A binder of this DUF1488 domain-containing protein from Alphaproteobacteria faces a mixed chemical problem: the site spreads over strands, loops and a helix, with acidic and basic side chains lying close to aromatic and aliphatic ones. Covering the nonpolar surface must be reconciled with finding partners for the polar groups that lose their water. The binder considered here is a 121-residue nanobody. All structures and binding outcomes are computed rather than measured.

Target sequence: MPLVVDGKAKAVAHGELRAIGFWMIVKDASPIRPVRVFVSYEALAQLDPFDIRDLASAFEHFERFRARIEAAASDKFDRAGPDAEKYEGMPTIRLTTNDPI

Starting nanobody: QVQLVESGGGLVQPGGSLRLSCAASGFNFDDYLMNWVRQPPGKGLEWVSDIMNFNDETEYVDSVEGRFTIIRDNDKKMVYLQMTSLKTEDTAVYYCAKDFARGSHLFFDHEGQGTQVTVSS

Backbone model:
């Protein structure tokens, strides 16, 4: 089942994890099933290069490519399901440089 | 284990001011967006404000814009909510929270007991 956005999901630029993190939900799931999505700064820099040490730039790049990143996360979840590791007890999708965006 | 401890609530008259505090431990505080949320009597949780971890960017629900100020101190692992021009509709239990999905009350995760704010005569 694909992922969708629920409302205005706020994204966070994680300094230690070196990724943008945000929530999506499994489409039409009852009860609602949240999924934590991470997109690495390196994956963002492949879309349009920036200094990956700069969290503000990472956040701005995420916002610019948000729709494409959300679609890529949904596609990966639908094809492969969640990653093995959880975040806050919830399933995750991690988008890296190996993932098409 | 994540711990968030809210304090600073109380009884105040309309037009008054309070400053709420949130002490955080058990996680890498500097790596998270932090939120204030509230639960009015007999109602569900509503988002109030957030503050980004890496800059001064803040956001507020429309009803508190211009009256409330969210502040964070990464060195002390603290979040504050400075409230002014308080109204009776601000009466609620206030919580701080990390990793909040705004727009969905289902994602509303809080760890502490909260702090009661009562605005009344």
């Amino acid at each position: 089942m694909p992922l969708v956005v629920d409302g205005k999901a706020k994204a966070v630029a994680h300094g230690e994890l070196r990724a943008i993190g945000f929530w999506m939900i499994v489409k039409d799931a009852s009860p609602i099933r949240p999924v934590r999505v991470f997109v690495s700064y390196e994956a963002l820099a492949q879309l349009d290069p920036f200094d990956i040490r700069d969290l503000a730039s990472a956040f701005e790049h995420f916002e610019r490519f948000r729709a494409r990143i959300e679609a890529a996360a949904s596609d990966k979840f639908d094809r492969a399901g969640p990653d093995a590791e959880k975040y806050e007890g919830m399933p995750t999708i991690r988008l890296t440089t190996n993932d098409p965006i | 284990q994540v711990q968030l401890v809210e304090s600073g609530g109380g009884l105040v008259q309309p037009g008054g001011s309070l400053r709420l505090s949130c002490a955080a431990s058990g996680f890498n505080f500097d790596d998270y967006l932090m939120n204030w949320v509230r639960q009015p009597p007999g109602k569900g949780l509503e988002w109030v404000s957030d503050i980004m971890n890496f800059n001064d960017e803040t956001e507020y629900v429309d009803s508190v814009e211009g009256r409330f100020t969210i502040i964070r101190d990464n060195d002390k692992k603290m979040v504050y909510l400075q409230m002014t021009s308080l109204k009776t509709e601000d009466t609620a239990v206030y919580y701080c929270a990390k990793d909040f999905a705004r727009g969905s009350h289902l994602f509303f995760d809080h760890e502490g007991q909260g702090t009661q704010v009562t605005v009344s005569s």

Numbering is sequential along each chain and follows no antibody scheme. Each design is made from, and compared with, the best so far, called the reference.

The first design carries Phe100Tyr in the binder's third complementarity-determining region (CDR3), where the phenylalanine has no persistent contact with the target. Taken on its own, the mutation appears binding-neutral in the model and is not kept. Tyrosine finds no steady partner either, which probably explains why its hydroxyl matters little, although binder Asp99 ceases to rest against target Tyr87.

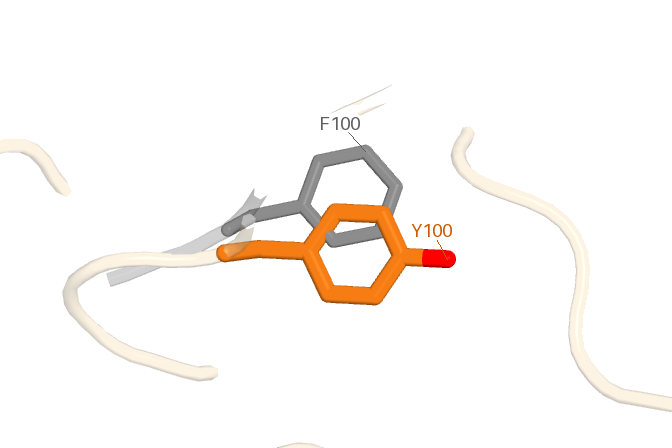
Phe100Tyr, with the old side chain gray and the new one orange; target residues, blue in other close-ups, are too distant to appear. Each close-up shows one of several predicted models, with close polar atoms joined by dashes; the text follows the consensus of the predictions, so the two can differ.

Asn53Ser shortens a CDR2 residue that hydrogen-bonds to the backbone of target Ala13. Modeling suggests that the binder loses affinity, and asparagine stays. The variant cannot be placed reliably on the target, so it is only a conjecture that serine is too short to reach the strand.

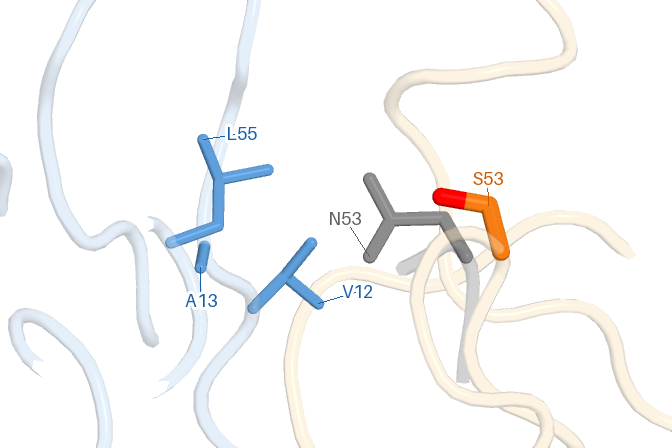
Asn53Ser, laid onto the earlier design's pose, with target Val12, Ala13 and Leu55.

Ala101Met lengthens a CDR3 side chain that lies against target Trp23. With this mutation, the reference is predicted to be outperformed, and Met101 is carried forward. Methionine keeps the tryptophan contact and also reaches target Ile25 and Pro34, so its flexible chain probably covers a hydrophobic patch that a methyl group leaves exposed.

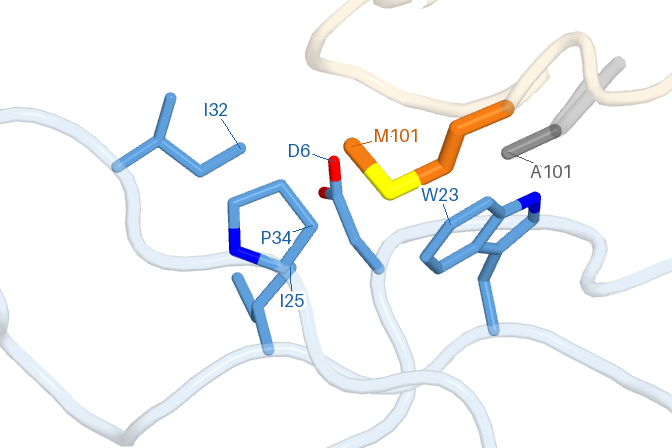
Ala101Met with target Asp6, Trp23, Ile25, Ile32 and Pro34.

Asp31Ser/Gly103Thr alters two binder loops. Asp31, in CDR1, nestles against and hydrogen-bonds to target His14, Gly15 and Glu16, while Gly103 grazes target Asp6, Gly7 and Lys8. Together, the mutations appear to disfavor predicted binding strongly, and both are dropped. No dependable binding geometry emerges, and this design alone cannot assign the loss to either change.

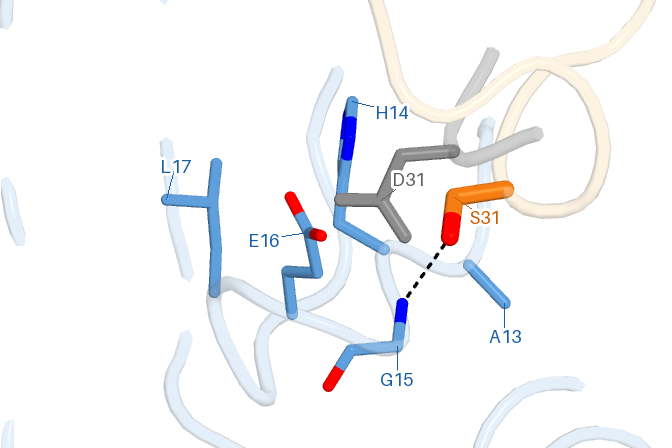
The Asp31Ser mutation with target Ala13, His14, Gly15, Glu16 and Leu17.

Met101Ile/Arg102Gly replaces both the methionine on the hydrophobic patch and an arginine near the like charges of target Lys8 and Lys10. Modeling suggests a loss of affinity, so the reference stands. Isoleucine retains target Trp23 and Pro34 but misses Ile25, and glycine only brushes target Asp6. Binder Asp31 also loses some packing, and Asp99 its backbone hydrogen bond to target Trp23. Poorer coverage of the patch may contribute, but the two effects are not separated.

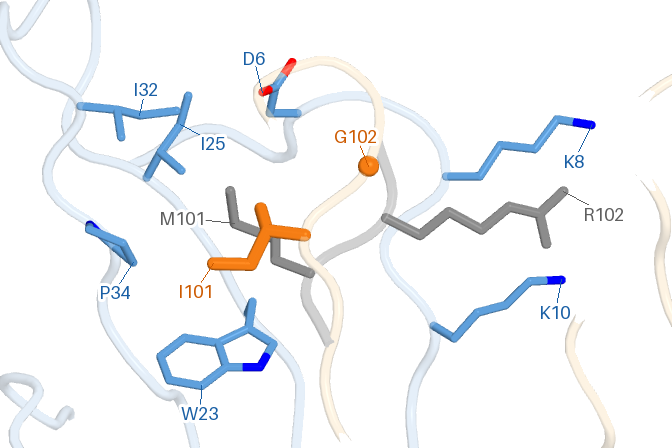
Met101Ile/Arg102Gly with target Asp6, Lys8, Lys10, Trp23, Ile25, Ile32 and Pro34.

Asp109Thr changes a residue late in CDR3 that makes glancing contact with target Glu88. The design is expected to outperform the reference and takes its place. Threonine settles against target Trp23, and the likely benefit is twofold: a carboxylate leaves the neighborhood of another, and a partly nonpolar side chain meets the indole.

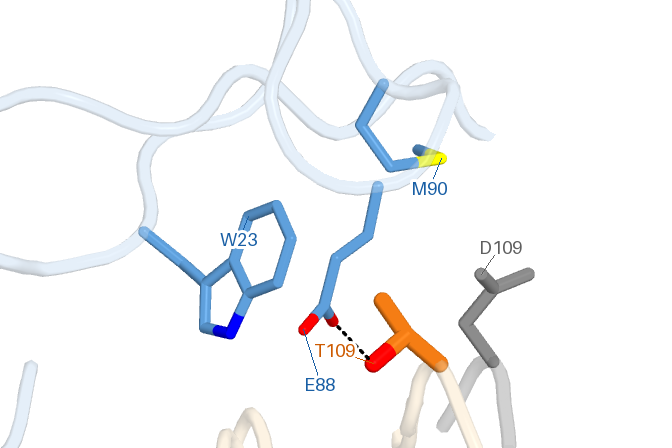
Asp109Thr with target Trp23, Glu88 and Met90.

Gly103Ala adds a methyl group where the binder skims target Asp6 and Gly7. On its own, it appears to disfavor binding in the model, and glycine is retained. Alanine lies against Asp6 and binder Met101 gains target Ile32, but binder His105 loses its packing and backbone hydrogen bond with target Asp6. Even a small side chain may disturb how the two loops meet.

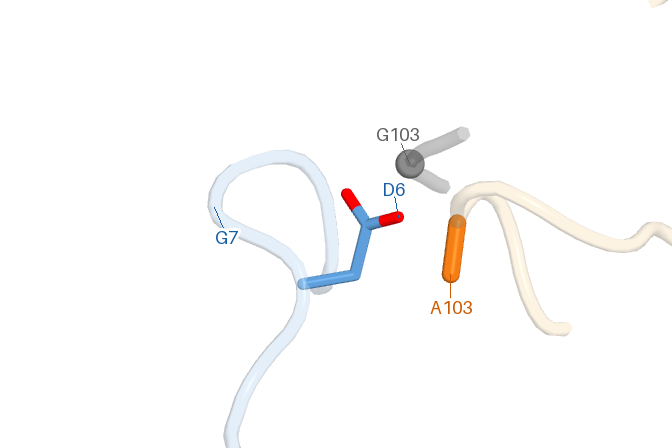
Gly103Ala with target Asp6 and Gly7.

Arg102Ser removes the binder's positive charge near target Lys10. Modeling suggests that affinity falls, so arginine remains. Serine forms a main-chain hydrogen bond with the backbone of target Lys8, while binder His105 again loses its packing against target Asp6. Any relief of repulsion seems to be outweighed, perhaps by a change in how the loop sits.

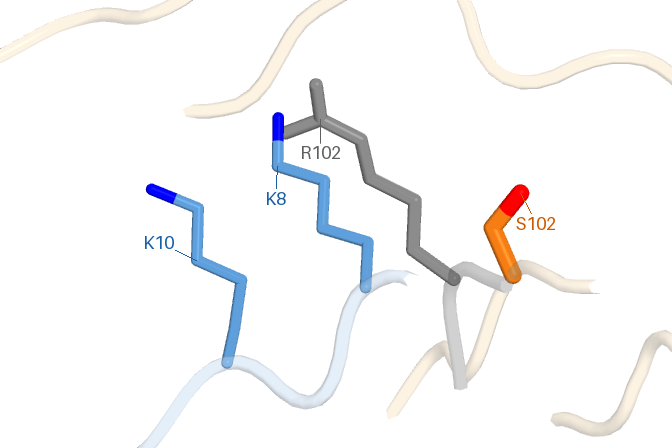
Arg102Ser with target Lys8 and Lys10.

Met52Glu puts a carboxylate in place of a CDR2 side chain that leans on Phe59 of the target helix. The design is predicted to match the reference and is not adopted. Glutamate gives up the aromatic contact and only just reaches target Lys10. Either the methionine contributes little, or weak attraction to the lysine compensates.

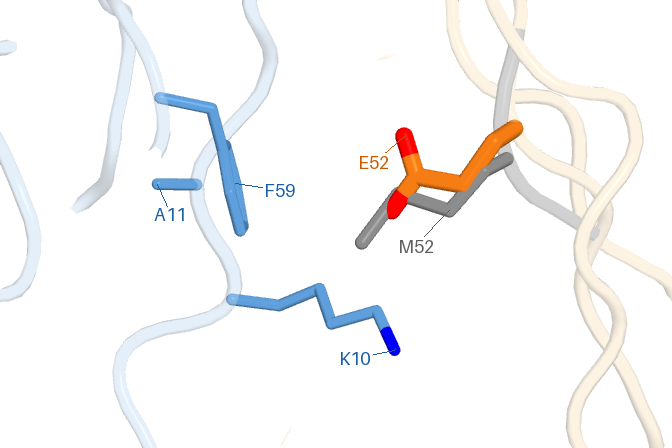
Met52Glu with target Lys10, Ala11 and Phe59.

Arg102Tyr exchanges the arginine near target Lys10 for a large, neutral ring. Taken alone, it appears to disfavor predicted binding and is set aside. As with serine, a backbone hydrogen bond to target Lys8 forms while binder His105 loses packing against target Asp6, suggesting that bulk does not substitute for arginine in this version of the loop.

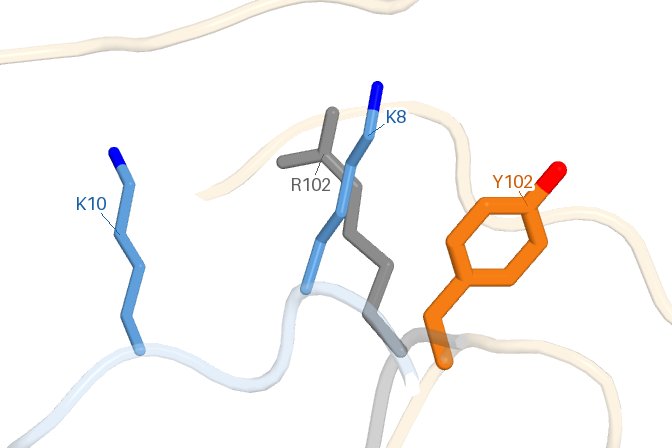
Arg102Tyr with target Lys8 and Lys10.

Lys98Leu, at the base of CDR3, replaces a residue that hydrogen-bonds to target Tyr87 and forms a salt bridge with Glu88. Modeling suggests a large loss of affinity, and the reference is unchanged. Leucine makes no lasting contact, and binder Asp31, Tyr32 and His105 each lose an interaction. The positive charge probably anchors the binder to this target loop in a way that a hydrocarbon cannot.

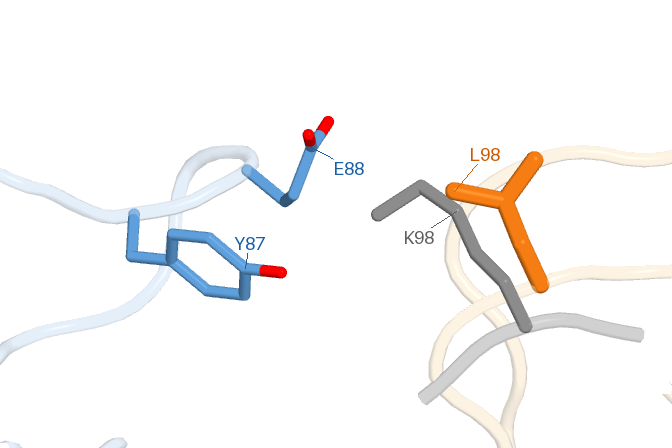
Lys98Leu with target Tyr87 and Glu88.

Phe100Val/Ser104Gly trims two CDR3 residues: the phenylalanine, now in marginal contact with target Trp23, and a serine that hydrogen-bonds to target Asp6 through both backbone and side chain. The reference is predicted to be outperformed, and both mutations are carried forward. Valine remains peripheral and glycine keeps the backbone bond, while binder Asp99 and Thr109 gain packing against target Arg36 and Met90, respectively. The loop may seat more closely, though neither mutation can be credited alone.

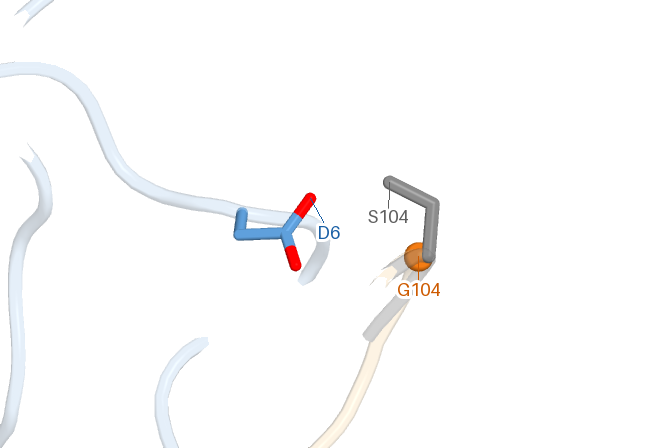
The Ser104Gly mutation with target Asp6.

Val100Ile adds one carbon to the residue at the fringe of target Trp23. By itself, it appears to disfavor binding in the model, so valine stays. Isoleucine is just as marginal a contact, and binder Asp99 loses its packing against target Arg36. The contacts at position 100 do not explain the result.

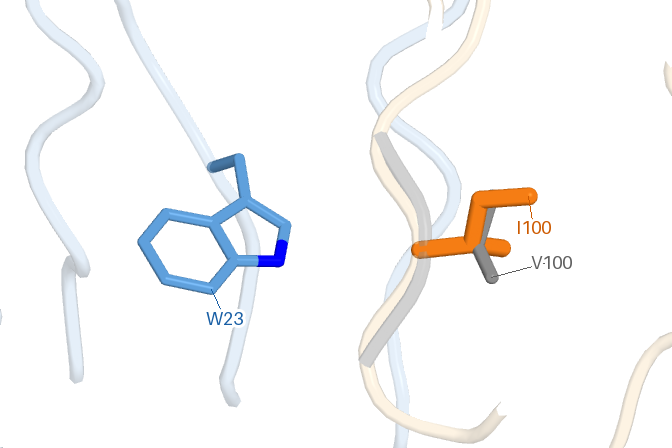
Val100Ile with target Trp23.

Gly103Leu introduces a bulky side chain where glycine passes close to target Asp6 and Gly7. Modeling suggests a sharp fall in affinity, and the mutation is discarded. Leucine scarcely engages Asp6. Despite some added packing elsewhere, binder Lys98 loses its hydrogen bond to target Tyr87, and binder Asp99 its packing against target Arg36. Considered with alanine, this suggests that the loop needs the small size or backbone freedom of glycine.

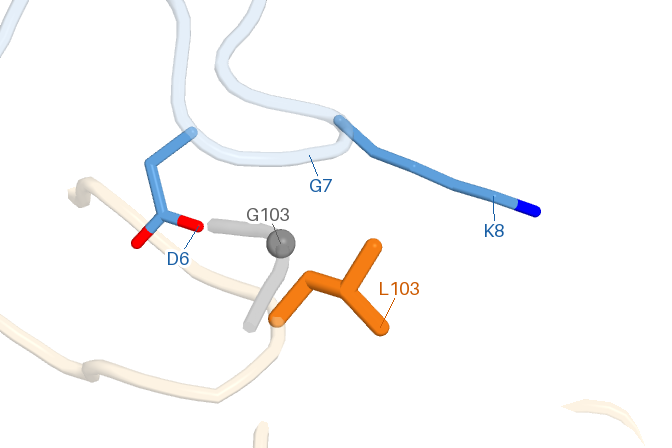
Gly103Leu with target Asp6, Gly7 and Lys8.

Asp31Ser, now alone, replaces an aspartate that hydrogen-bonds along target His14 to Leu17 but lies near the like charge of Glu16. The design is expected to match the reference, which is retained. Serine preserves hydrogen bonds to target His14 and Gly15, and binder Asn28 gains packing against target Glu16, so reduced repulsion may offset the lost contacts. This points to Gly103Thr as the likelier liability in the earlier pair, although the reference has since changed.

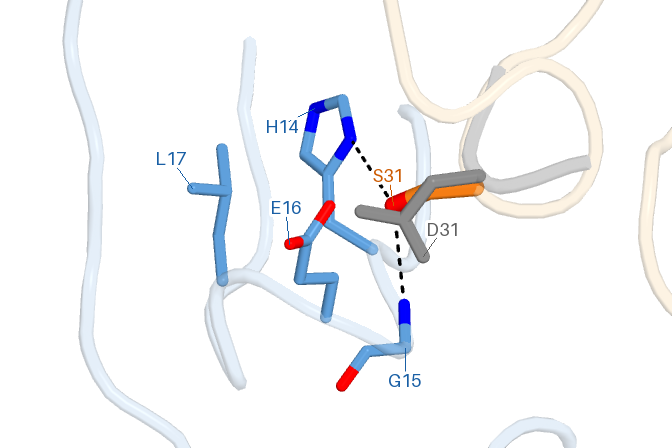
Asp31Ser with target His14, Gly15, Glu16 and Leu17.

Asp31Pro/Gly104Leu changes the same aspartate along with the glycine whose backbone bonds to target Asp6. Together, they appear to disfavor predicted binding severely, and neither is kept. Leucine preserves the backbone bond, but proline loses the hydrogen-bond network and merely grazes target Val12 and Ala13. Binder Asn53 and Phe54 also lose their hold on target Ala13. Proline, rigid and lacking an amide hydrogen, may unseat this side of the interface, but a contribution from leucine cannot be excluded.

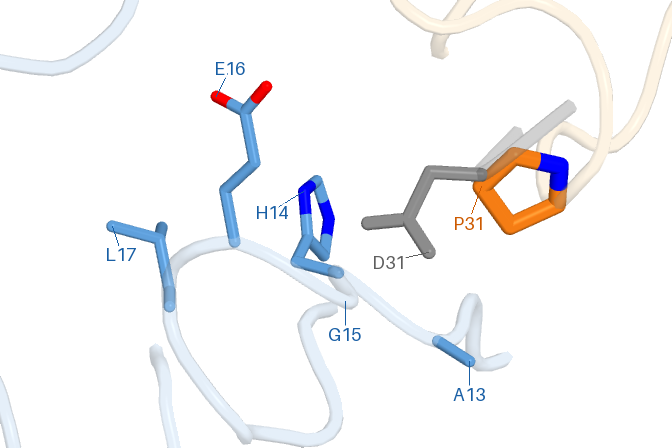
The Asp31Pro mutation with target Ala13, His14, Gly15, Glu16 and Leu17.

Asp99Glu extends a well-connected CDR3 residue, which forms a salt bridge with target Arg36, hydrogen-bonds to Tyr87 and, through its backbone, to Trp23, and fits against all three. Modeling suggests that the binder loses affinity, so aspartate remains. Glutamate keeps the salt bridge and the packing against Tyr87 but loses both hydrogen bonds, and binder Lys98 no longer bonds to that tyrosine. With the charge conserved, the extra methylene is the probable cause.

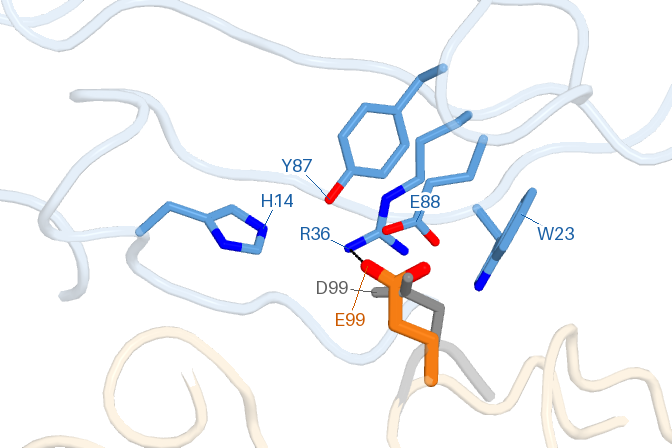
Asp99Glu with target His14, Trp23, Arg36, Tyr87 and Glu88.

Lys98Arg substitutes another cation for the lysine that engages target Tyr87 and Glu88. The design is predicted to outperform the reference and replaces it. Arginine keeps both interactions, and binder Thr109 and His110 close against target Glu88, although binder Tyr32 loses a hydrogen bond to target Tyr87 and binder Asp99 its packing against target Arg36. The longer side chain and broad guanidinium group may hold the glutamate in a more favorable position.

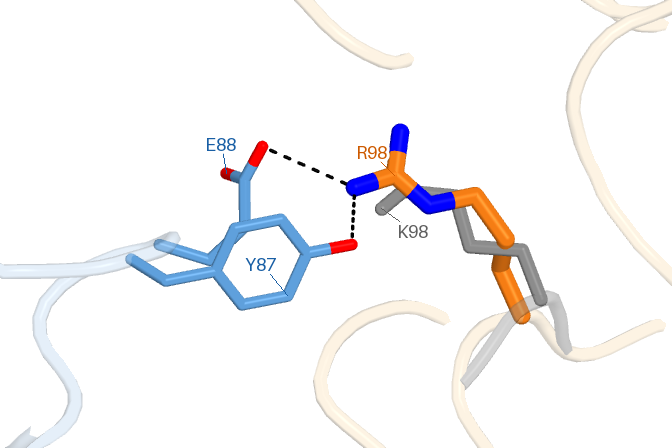
Lys98Arg with target Tyr87 and Glu88.

Arg102Tyr is applied to this reference, in which the arginine lies near target Lys8 and Lys10. Here the mutation appears binding-neutral in the model and is not adopted. Tyrosine both bonds to the backbone of Lys8 and rests against that residue, while binder Gly104 loses its backbone bond to target Asp6. The added packing may explain why a previously unfavorable mutation is now tolerated.

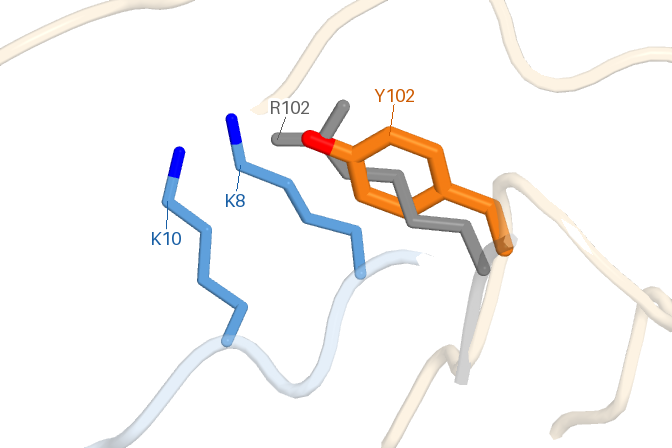
Arg102Tyr in the Arg98 design, with target Lys8 and Lys10.

The best design overall carries Lys98Arg/Phe100Val/Ala101Met/Ser104Gly/Asp109Thr. It is predicted to bind far better than the starting nanobody, and its interface is modeled with confidence.

Final sequence: QVQLVESGGGLVQPGGSLRLSCAASGFNFDDYLMNWVRQPPGKGLEWVSDIMNFNDETEYVDSVEGRFTIIRDNDKKMVYLQMTSLKTEDTAVYYCARDVMRGGHLFFTHEGQGTQVTVSS

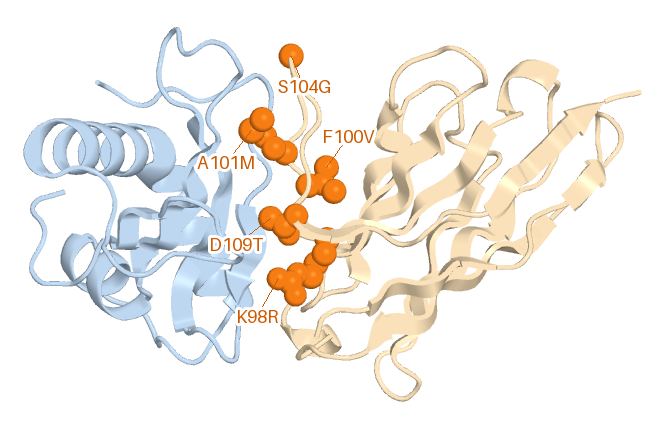
The final complex, with the target pale blue, the binder pale orange and the side chains that differ from the start as orange spheres.

For this target, the predictions favor a CDR3 that combines well-placed charges with nonpolar coverage. Binder position 98 calls for a cation, preferably arginine, facing target Tyr87 and Glu88, and position 99 for aspartate facing target Arg36. Around target Trp23, the preferred binder residues are methionine at 101 and threonine at 109, alongside Phe107. Glycine is favored at 103, as is the pairing of Val100 with Gly104. Outside CDR3, binder Asn53 and Phe54 engage the target strand and helix, although Phe54 is never varied, and position 31 accepts either aspartate or serine as a small hydrogen-bonding residue.

The predictions disfavor leucine at 98, lengthening Asp99 or Val100, shortening Asn53, adding a side chain at 103, and combining Pro31 with Leu104. They also caution against removing a charge merely because it looks repulsive: binder Arg102 sits near target lysines, yet no design that replaces it improves computed binding.